Student: The target is a DUF1059 domain-containing protein: MKTMTCRQLGGPCDLAHRGKTHDDVINAQDQHLKQAEKDGDAAHQPARDEMKGRWRHPKKSLGWYRDMKQAFAALPED

The starting nanobody, numbered sequentially along its chain, is: QVQLVESGGGLVQPGRSLRLSCAASGYSDLLFFMAWYRQAPGKQRELVASIPRFGDAYYADSVKGRFTISRDNGKNTVYLQMNSLKPEDTAVYYCNVFSDEYWGQGTQVTVSS

Modelled complex:
Amino acid sequence: MKTMTCRQLGGPCDLAHRGKTHDDVINAQDQHLKQAEKDGDAAHQPARDEMKGRWRHPKKSLGWYRDMKQAFAALPED
Amino acid sequence: QVQLVESGGGLVQPGRSLRLSCAASGYSDLLFFMAWYRQAPGKQRELVASIPRFGDAYYADSVKGRFTISRDNGKNTVYLQMNSLKPEDTAVYYCNVFSDEYWGQGTQVTVSS
Repeated sequence: MKTMTCRQLGGPCDLAHRGKTHDDVINAQDQHLKQAEKDGDAAHQPARDEMKGRWRHPKKSLGWYRDMKQAFAALPED
Repeated sequence: QVQLVESGGGLVQPGRSLRLSCAASGYSDLLFFMAWYRQAPGKQRELVASIPRFGDAYYADSVKGRFTISRDNGKNTVYLQMNSLKPEDTAVYYCNVFSDEYWGQGTQVTVSS
């Protein structure tokens, strides 16, 4: 298990996500940004819009995905 | 090291439906996104729909409300349900992953009276 924060995943806050893989923390971040949007949290809206853009343009997002994978791999075990 | 095999294309009349399938073989983090593209003669290949392993599906405006993308993560298979087909949907349809490197031969969809 490793811990990666919203900020480390491109967001504005320090909410911690725990996961066994980089996909786990990316999924947790996506859910966090969706919830922030439902709550009307303006501070997270730019990060939510950026994540939605990745789903629209998957080819352009490969670099970001690989960067998150590498960042997760470099994190210490909990 | 991903191989993609598209199927399900055909000739149909306007207003009918088709369902495309794409089986991906191999394991790779490139399978995080699976997508359908299409290319009509003389046109550039365009993204039709994409779906991450988890998260929201995306649709091009021209197909939104008519097409539905889905995936079976256990089989690494992506589907495209195409309803209310129009002549403008005529194209070769390709499935793809999170990379420009892996393309299949595509499956032809022709919508004509």

Tutor: All the structures and binding effects here come from computation rather than measurement.

Student: In the binder's CDR2, R53 forms a salt bridge with target D23. Is R53I predicted to weaken or strengthen binding?

Tutor: Neither; it's steady. Isoleucine only grazes D23. Binder D29 gains a salt bridge to target R66, while binder F98 loses its contact with target Y65. The bridge to D23 seems dispensable, or its loss is offset. The starting design remains the running best.

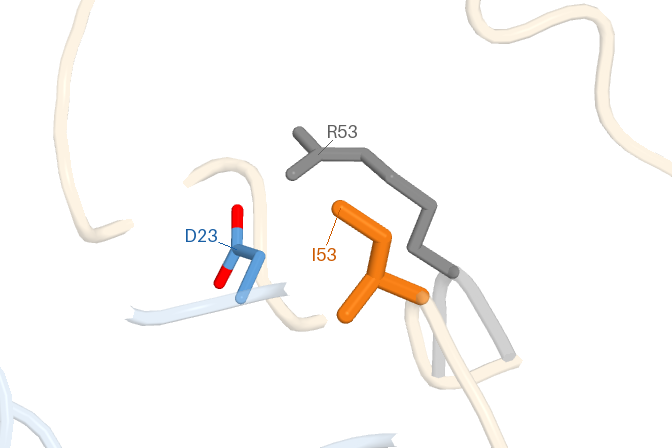
R53I beside target D23, with the old side chain gray, the new one orange and the target's residues blue. Here and below, any dashes link polar atoms that lie close in one sampled model; a bond that most other predictions lack is treated as absent in the text.

Student: Y58, also in CDR2, rests against target W55 and R56. Evaluate Y58F: better predicted binder, worse, or equivalent?

Tutor: Equivalent, so it isn't kept. Phenylalanine holds on to R56 but not W55, and binder F98 again loses target Y65. The hydroxyl probably adds little in this design.

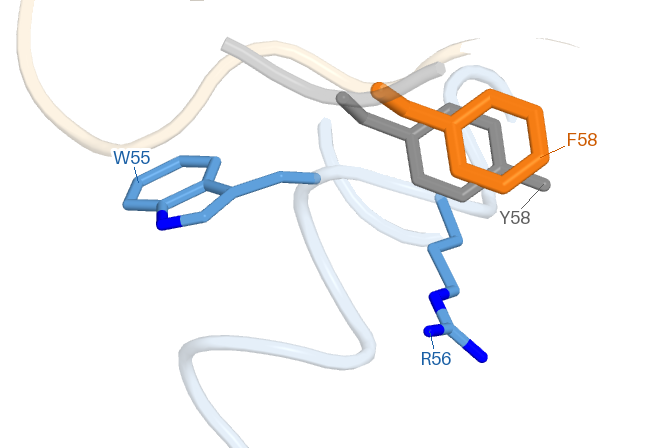
Y58F with target W55 and R56.

Student: CDR2's S50 hydrogen-bonds to the backbone of target W55, and CDR3's N96 to target K59. What is the predicted binding consequence of S50R with N96F?

Tutor: Decline. No reliable binding pose emerges. Bulky replacements for two small polar residues may break hydrogen bonds or crowd the interface, but neither mutation can be singled out.

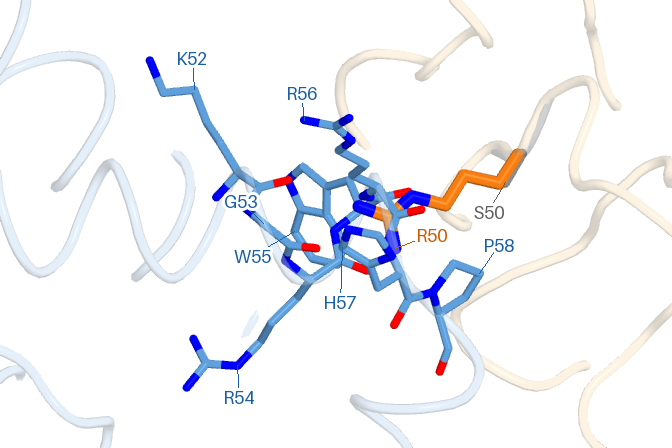
S50R laid onto the earlier design's pose, beside target residues K52 through P58.

Student: F32 in CDR1 lies against target D23, W55 and Y65. Does F32N weaken or strengthen modelled binding?

Tutor: It weakens it, and the binder's placement becomes uncertain. A small polar amide probably cannot replace the broad surface that a phenyl ring offers the two target aromatics.

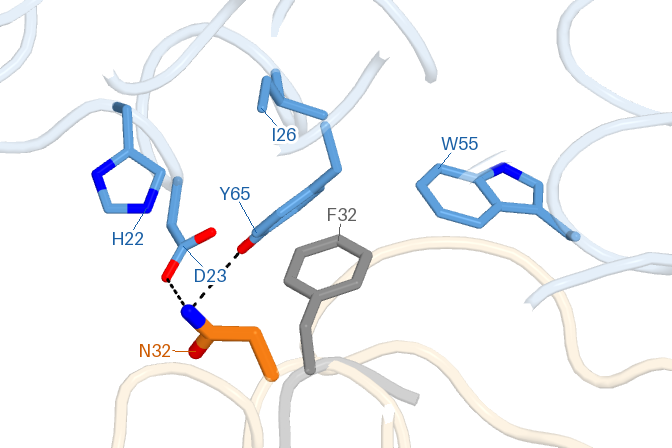
F32N among target H22, D23, I26, W55 and Y65.

Student: Its neighbor F33 touches target W55 and P58. Is F33K expected to give a better, worse or equivalent binder?

Tutor: A worse binder, with no dependable pose to inspect. Tryptophan and proline present largely nonpolar rings, likely a poor setting for lysine's charge.

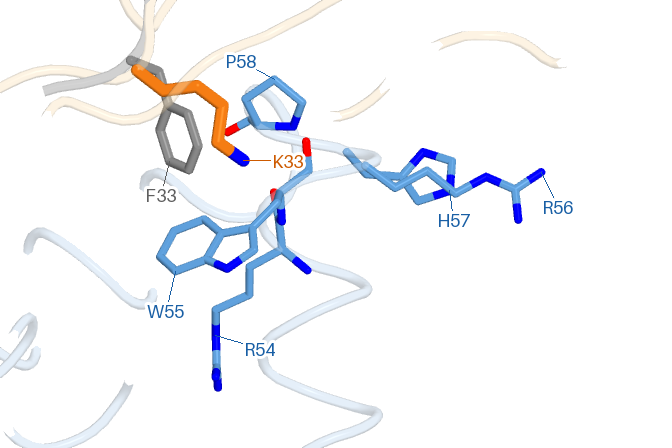
F33K overlaid on the earlier design's pose, near target W55 and P58.

Student: D29 in CDR1 contacts target Y65 and makes a salt bridge with target K69. What verdict describes the computed effect of D29A on binding?

Tutor: Decline. The complex cannot be modelled with confidence. Alanine has no carboxylate to pair with K69, which suggests that negative charge is useful here.

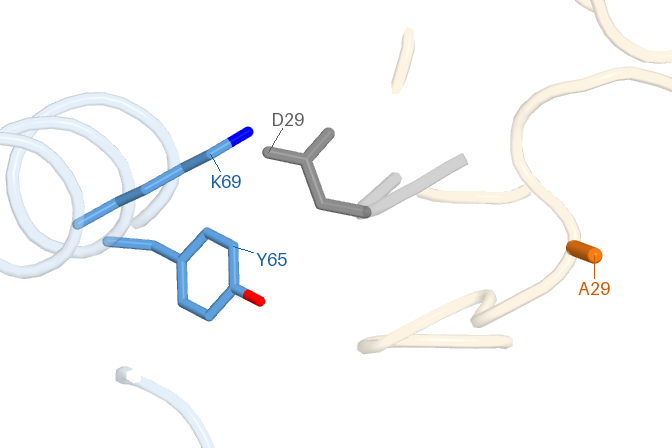
D29A placed on the earlier design's pose, with target Y65 and K69.

Student: F54 in CDR2 leans on target D23 and N27. Does F54L weaken or strengthen predicted binding?

Tutor: It weakens it, and where the leucine would sit is unclear. Those target residues are about one helical turn apart, and a flat ring may cover that stretch better than a shorter, branched side chain.

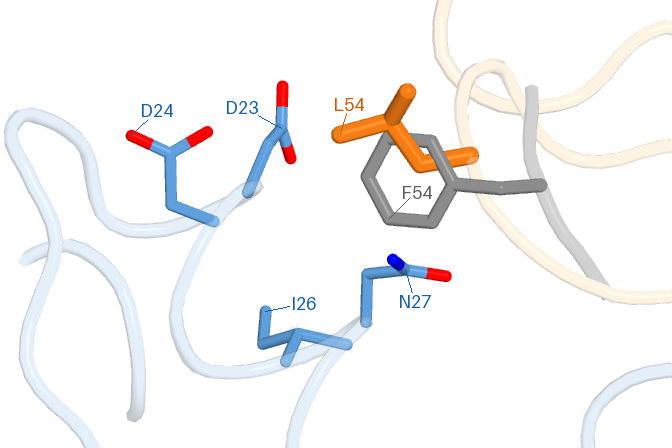
F54L near target D23, D24, I26 and N27.

Student: Another design pairs D29Q, at the partner of target K69, with G55Y in CDR2, where glycine just brushes target D30 and K34. Is the modelled binder better, worse or equivalent?

Tutor: Worse, and the new contacts are uncertain. Glutamine removes the charge, as alanine does, while tyrosine adds bulk and restricts a loop position that glycine leaves flexible. Either or both could be responsible.

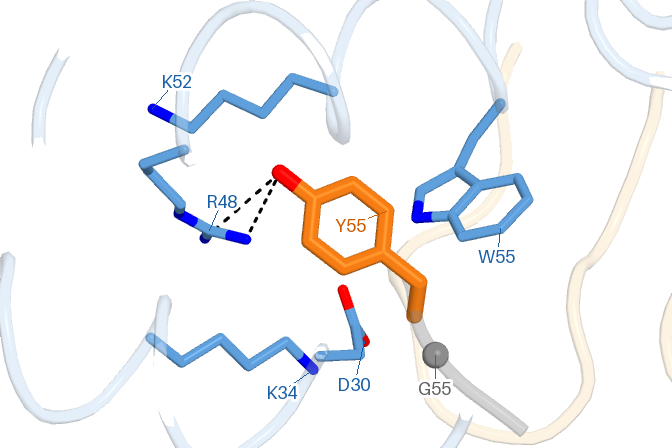
G55Y with target D30, K34, R48, K52 and W55.

Student: L30 in CDR1 makes only faint contact with target L62 and R66, while binder Y58 meets target W55 and R56. What is the expected binding consequence of L30F plus Y58M?

Tutor: Decline. There is no trustworthy pose, so contacts cannot explain it. Extra bulk at 30 and the loss of a ring at 58 are both possible causes.

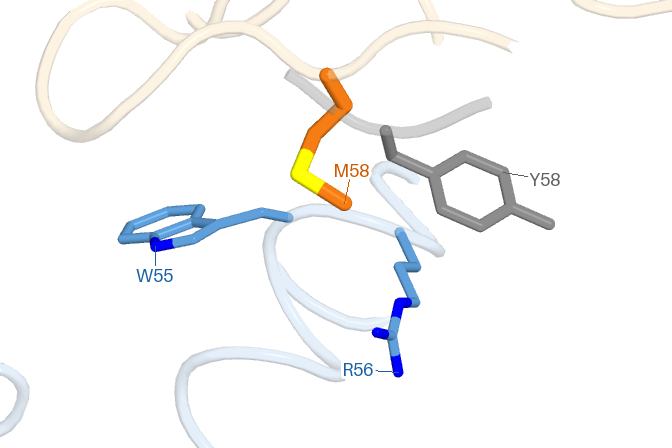
Y58M beside target W55 and R56.

Student: F98 in CDR3 spans target P58, S61, L62 and Y65. Does F98Q, together with Y58Q beside target W55 and R56, weaken or strengthen computed binding?

Tutor: It weakens it, leaving the binder without a well-defined placement. Trading two aromatic rings for polar amides probably costs nonpolar contact, though each mutation's share is unknown. The starting design is still the running best.

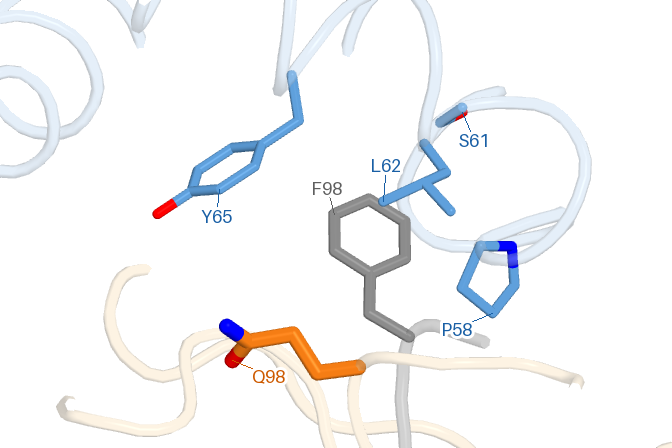
F98Q superimposed on the earlier design's pose, with target P58, S61, L62 and Y65.

Student: Back to binder F33, on target W55 and P58, and binder R53, paired with target D23. Evaluate F33L with R53K: better predicted binder, worse, or equivalent?

Tutor: Better, and both mutations enter the running best. Leucine still touches W55 and P58, and lysine still bridges to D23, so the contacts don't explain the gain or show which mutation supplies it. Both preserve the local chemistry: position 33 stays nonpolar, unlike in F33K, and 53 stays positive.

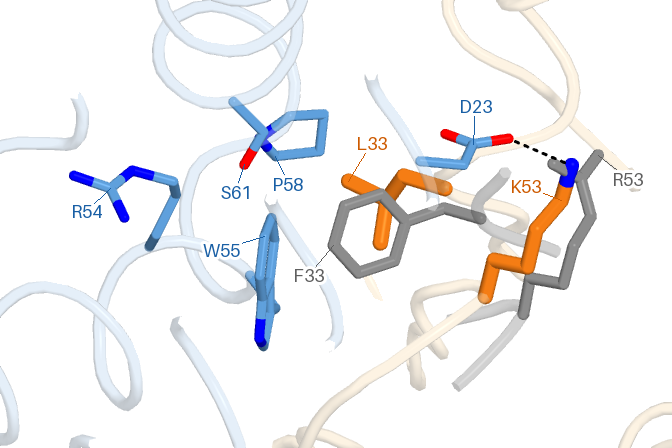
F33L and R53K with target D23, R54, W55, P58 and S61.

Student: In this running best, binder F32 lies against target W55 and Y65. What verdict describes the predicted effect of F32Y on binding?

Tutor: Improvement, and a large one, so it is carried forward. Tyrosine hydrogen-bonds to target R54 and nestles among target R54, S61, W64 and Y65. It keeps the ring that asparagine lacks and adds a hydroxyl, which likely suits this mix of aromatic and polar neighbors.

The wider interface shifts too. Binder Y27 and K53 gain hydrogen bonds to target K69 and Y65, respectively. Target W55 picks up framework residue L47 while losing binder L33, P52 and the hydrogen bond from S50. The gain may therefore reflect a reseated binder as well as one new bond.

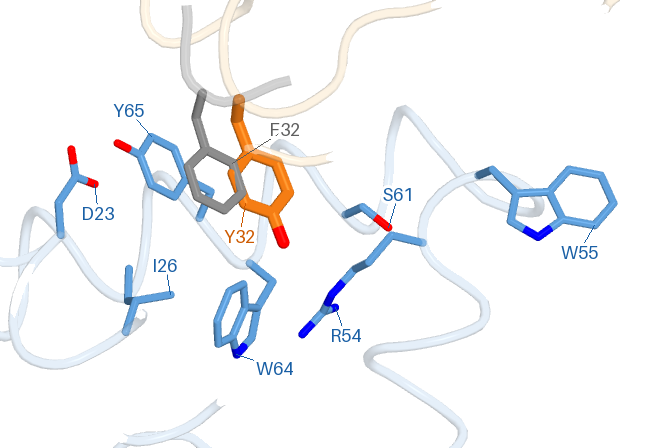
F32Y among target R54, W55, S61, W64 and Y65.

Student: That leaves P52 in CDR2 with no consistent target contact. Does P52L weaken or strengthen modelled binding?

Tutor: It strengthens it, giving a new running best. Leucine reaches target M51 and R54, plausibly filling space beside the methionine and the arginine's hydrocarbon stem. Removing proline may also relax the loop. Binder L33 and F98 now touch target W55, and binder D56 touches M51. Some contacts go: the Y27 hydrogen bond, Y32's contact with target S61, and a hydrogen bond from binder G55's backbone to target D30.

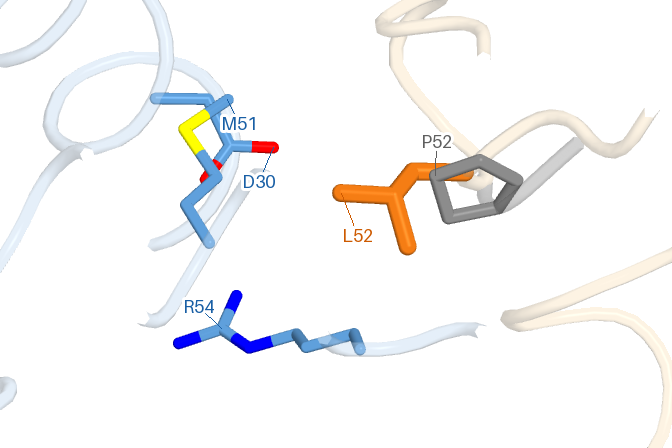
P52L with target D30, M51 and R54.

Student: Binder F54 now covers target D23, I26 and N27. Is F54W expected to make a better, worse or equivalent binder?

Tutor: A worse binder, although tryptophan touches more of the target: I26, N27, D30, M51, R54, W64 and Y65. Meanwhile binder Y32 loses its hydrogen bond to R54 and its packing against R54 and W64. It instead meets target S61 and L62 and hydrogen-bonds to the backbone of target P58. The larger ring appears to displace Y32, so one residue's new contacts may come at another's expense.

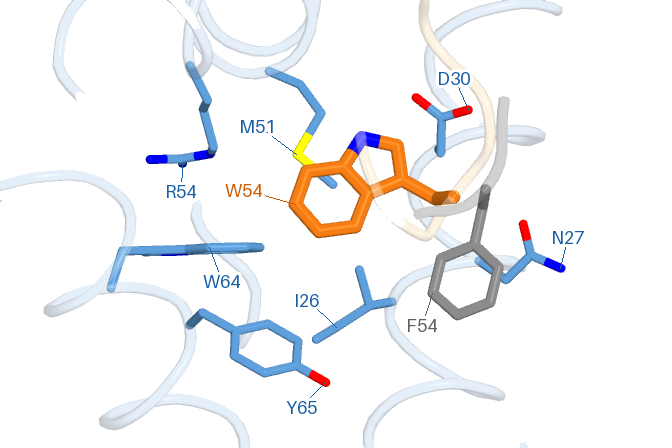
F54W among target I26, N27, D30, M51, R54, W64 and Y65.

Student: The running best keeps F54 on target D23, I26 and N27, then. What is the computed binding consequence of F54L in this newer background?

Tutor: Decline, and a steep one, with no reliable pose. Leucine falls short in both backgrounds, and tryptophan does in this one. The site seems to favor a ring of phenylalanine's size.

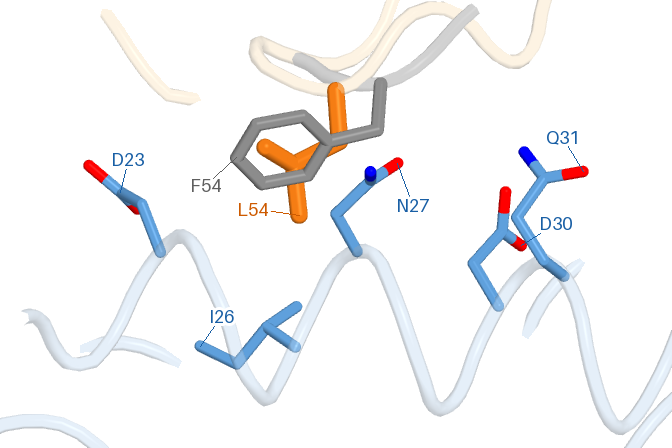
F54L beside target D23, I26, N27, D30 and Q31.

Student: Binder K53 lies against target D23, forms a salt bridge with it and hydrogen-bonds to target Y65. Does K53L weaken or strengthen predicted binding?

Tutor: Neither; it's steady, and lysine stays. Leucine gives up both polar interactions but rests on Y65, and binder Y32 regains target S61. Nonpolar contact may compensate. As with R53I, the salt bridge to D23 looks optional.

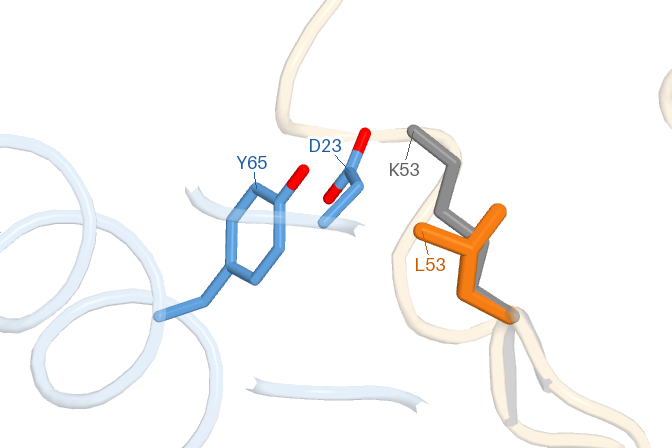
K53L with target D23 and Y65.

Student: Binder S50 now only skims target W55, while binder Y58 sits against it. Evaluate S50W with Y58F: better modelled binder, worse, or equivalent?

Tutor: A far worse binder. Both new rings contact W55, but binder L47 loses that tryptophan, and binder L52 and D56 lose target M51. Y58F alone is neutral in the starting design, which points toward crowding by the tryptophan at 50. The background has changed, though, so that remains an inference.

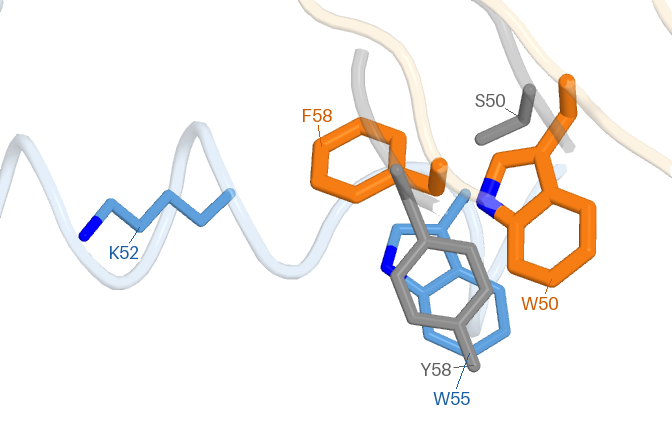
Y58F and S50W beside target K52 and W55.

Student: Which design is best overall?

Tutor: The one carrying F32Y, F33L, P52L and R53K. It is predicted to bind far better than the starting nanobody, and its interface is modelled with confidence. Its sequence is: QVQLVESGGGLVQPGRSLRLSCAASGYSDLLYLMAWYRQAPGKQRELVASILKFGDAYYADSVKGRFTISRDNGKNTVYLQMNSLKPEDTAVYYCNVFSDEYWGQGTQVTVSS

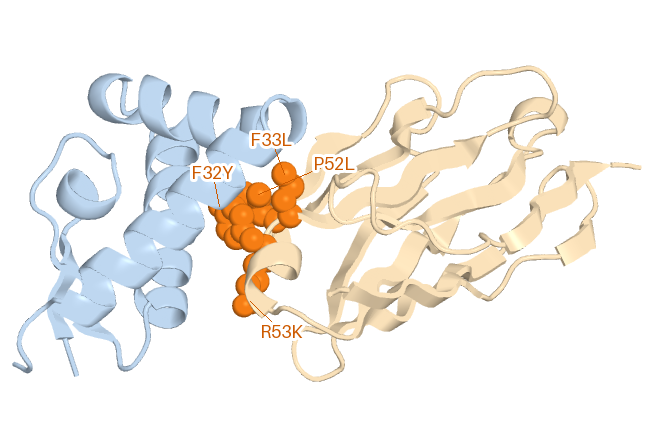
The whole final complex, with the target pale blue, the binder pale orange and the side chains that differ from the start as orange spheres.

Student: What does this target want from a binder?

Tutor: The predictions favor well-fitted aromatic and nonpolar side chains against its helices. On the binder, that means tyrosine at 32, hydrogen-bonding to target R54 beside W64 and Y65, and phenylalanine at 54, across target D23, I26 and N27. Leucine suits 52, against target M51 and R54. A nonpolar residue at 33 joins binder L47, Y58 and F98 around the target's W55 and P58 patch.

They also favor aspartate at 29, facing target R66 and K69. Binder D56 makes another salt bridge, to target R48, though no design tests it. Position 53 is more forgiving and accepts either a positive or an aliphatic side chain.

The predictions disfavor removing the charge at 29, a small polar residue at 32, lysine at 33, and either leucine or tryptophan at 54. Bulky residues at 50 or 55 and polar replacements at 58 and 98 also look risky, although that evidence comes only from paired mutations.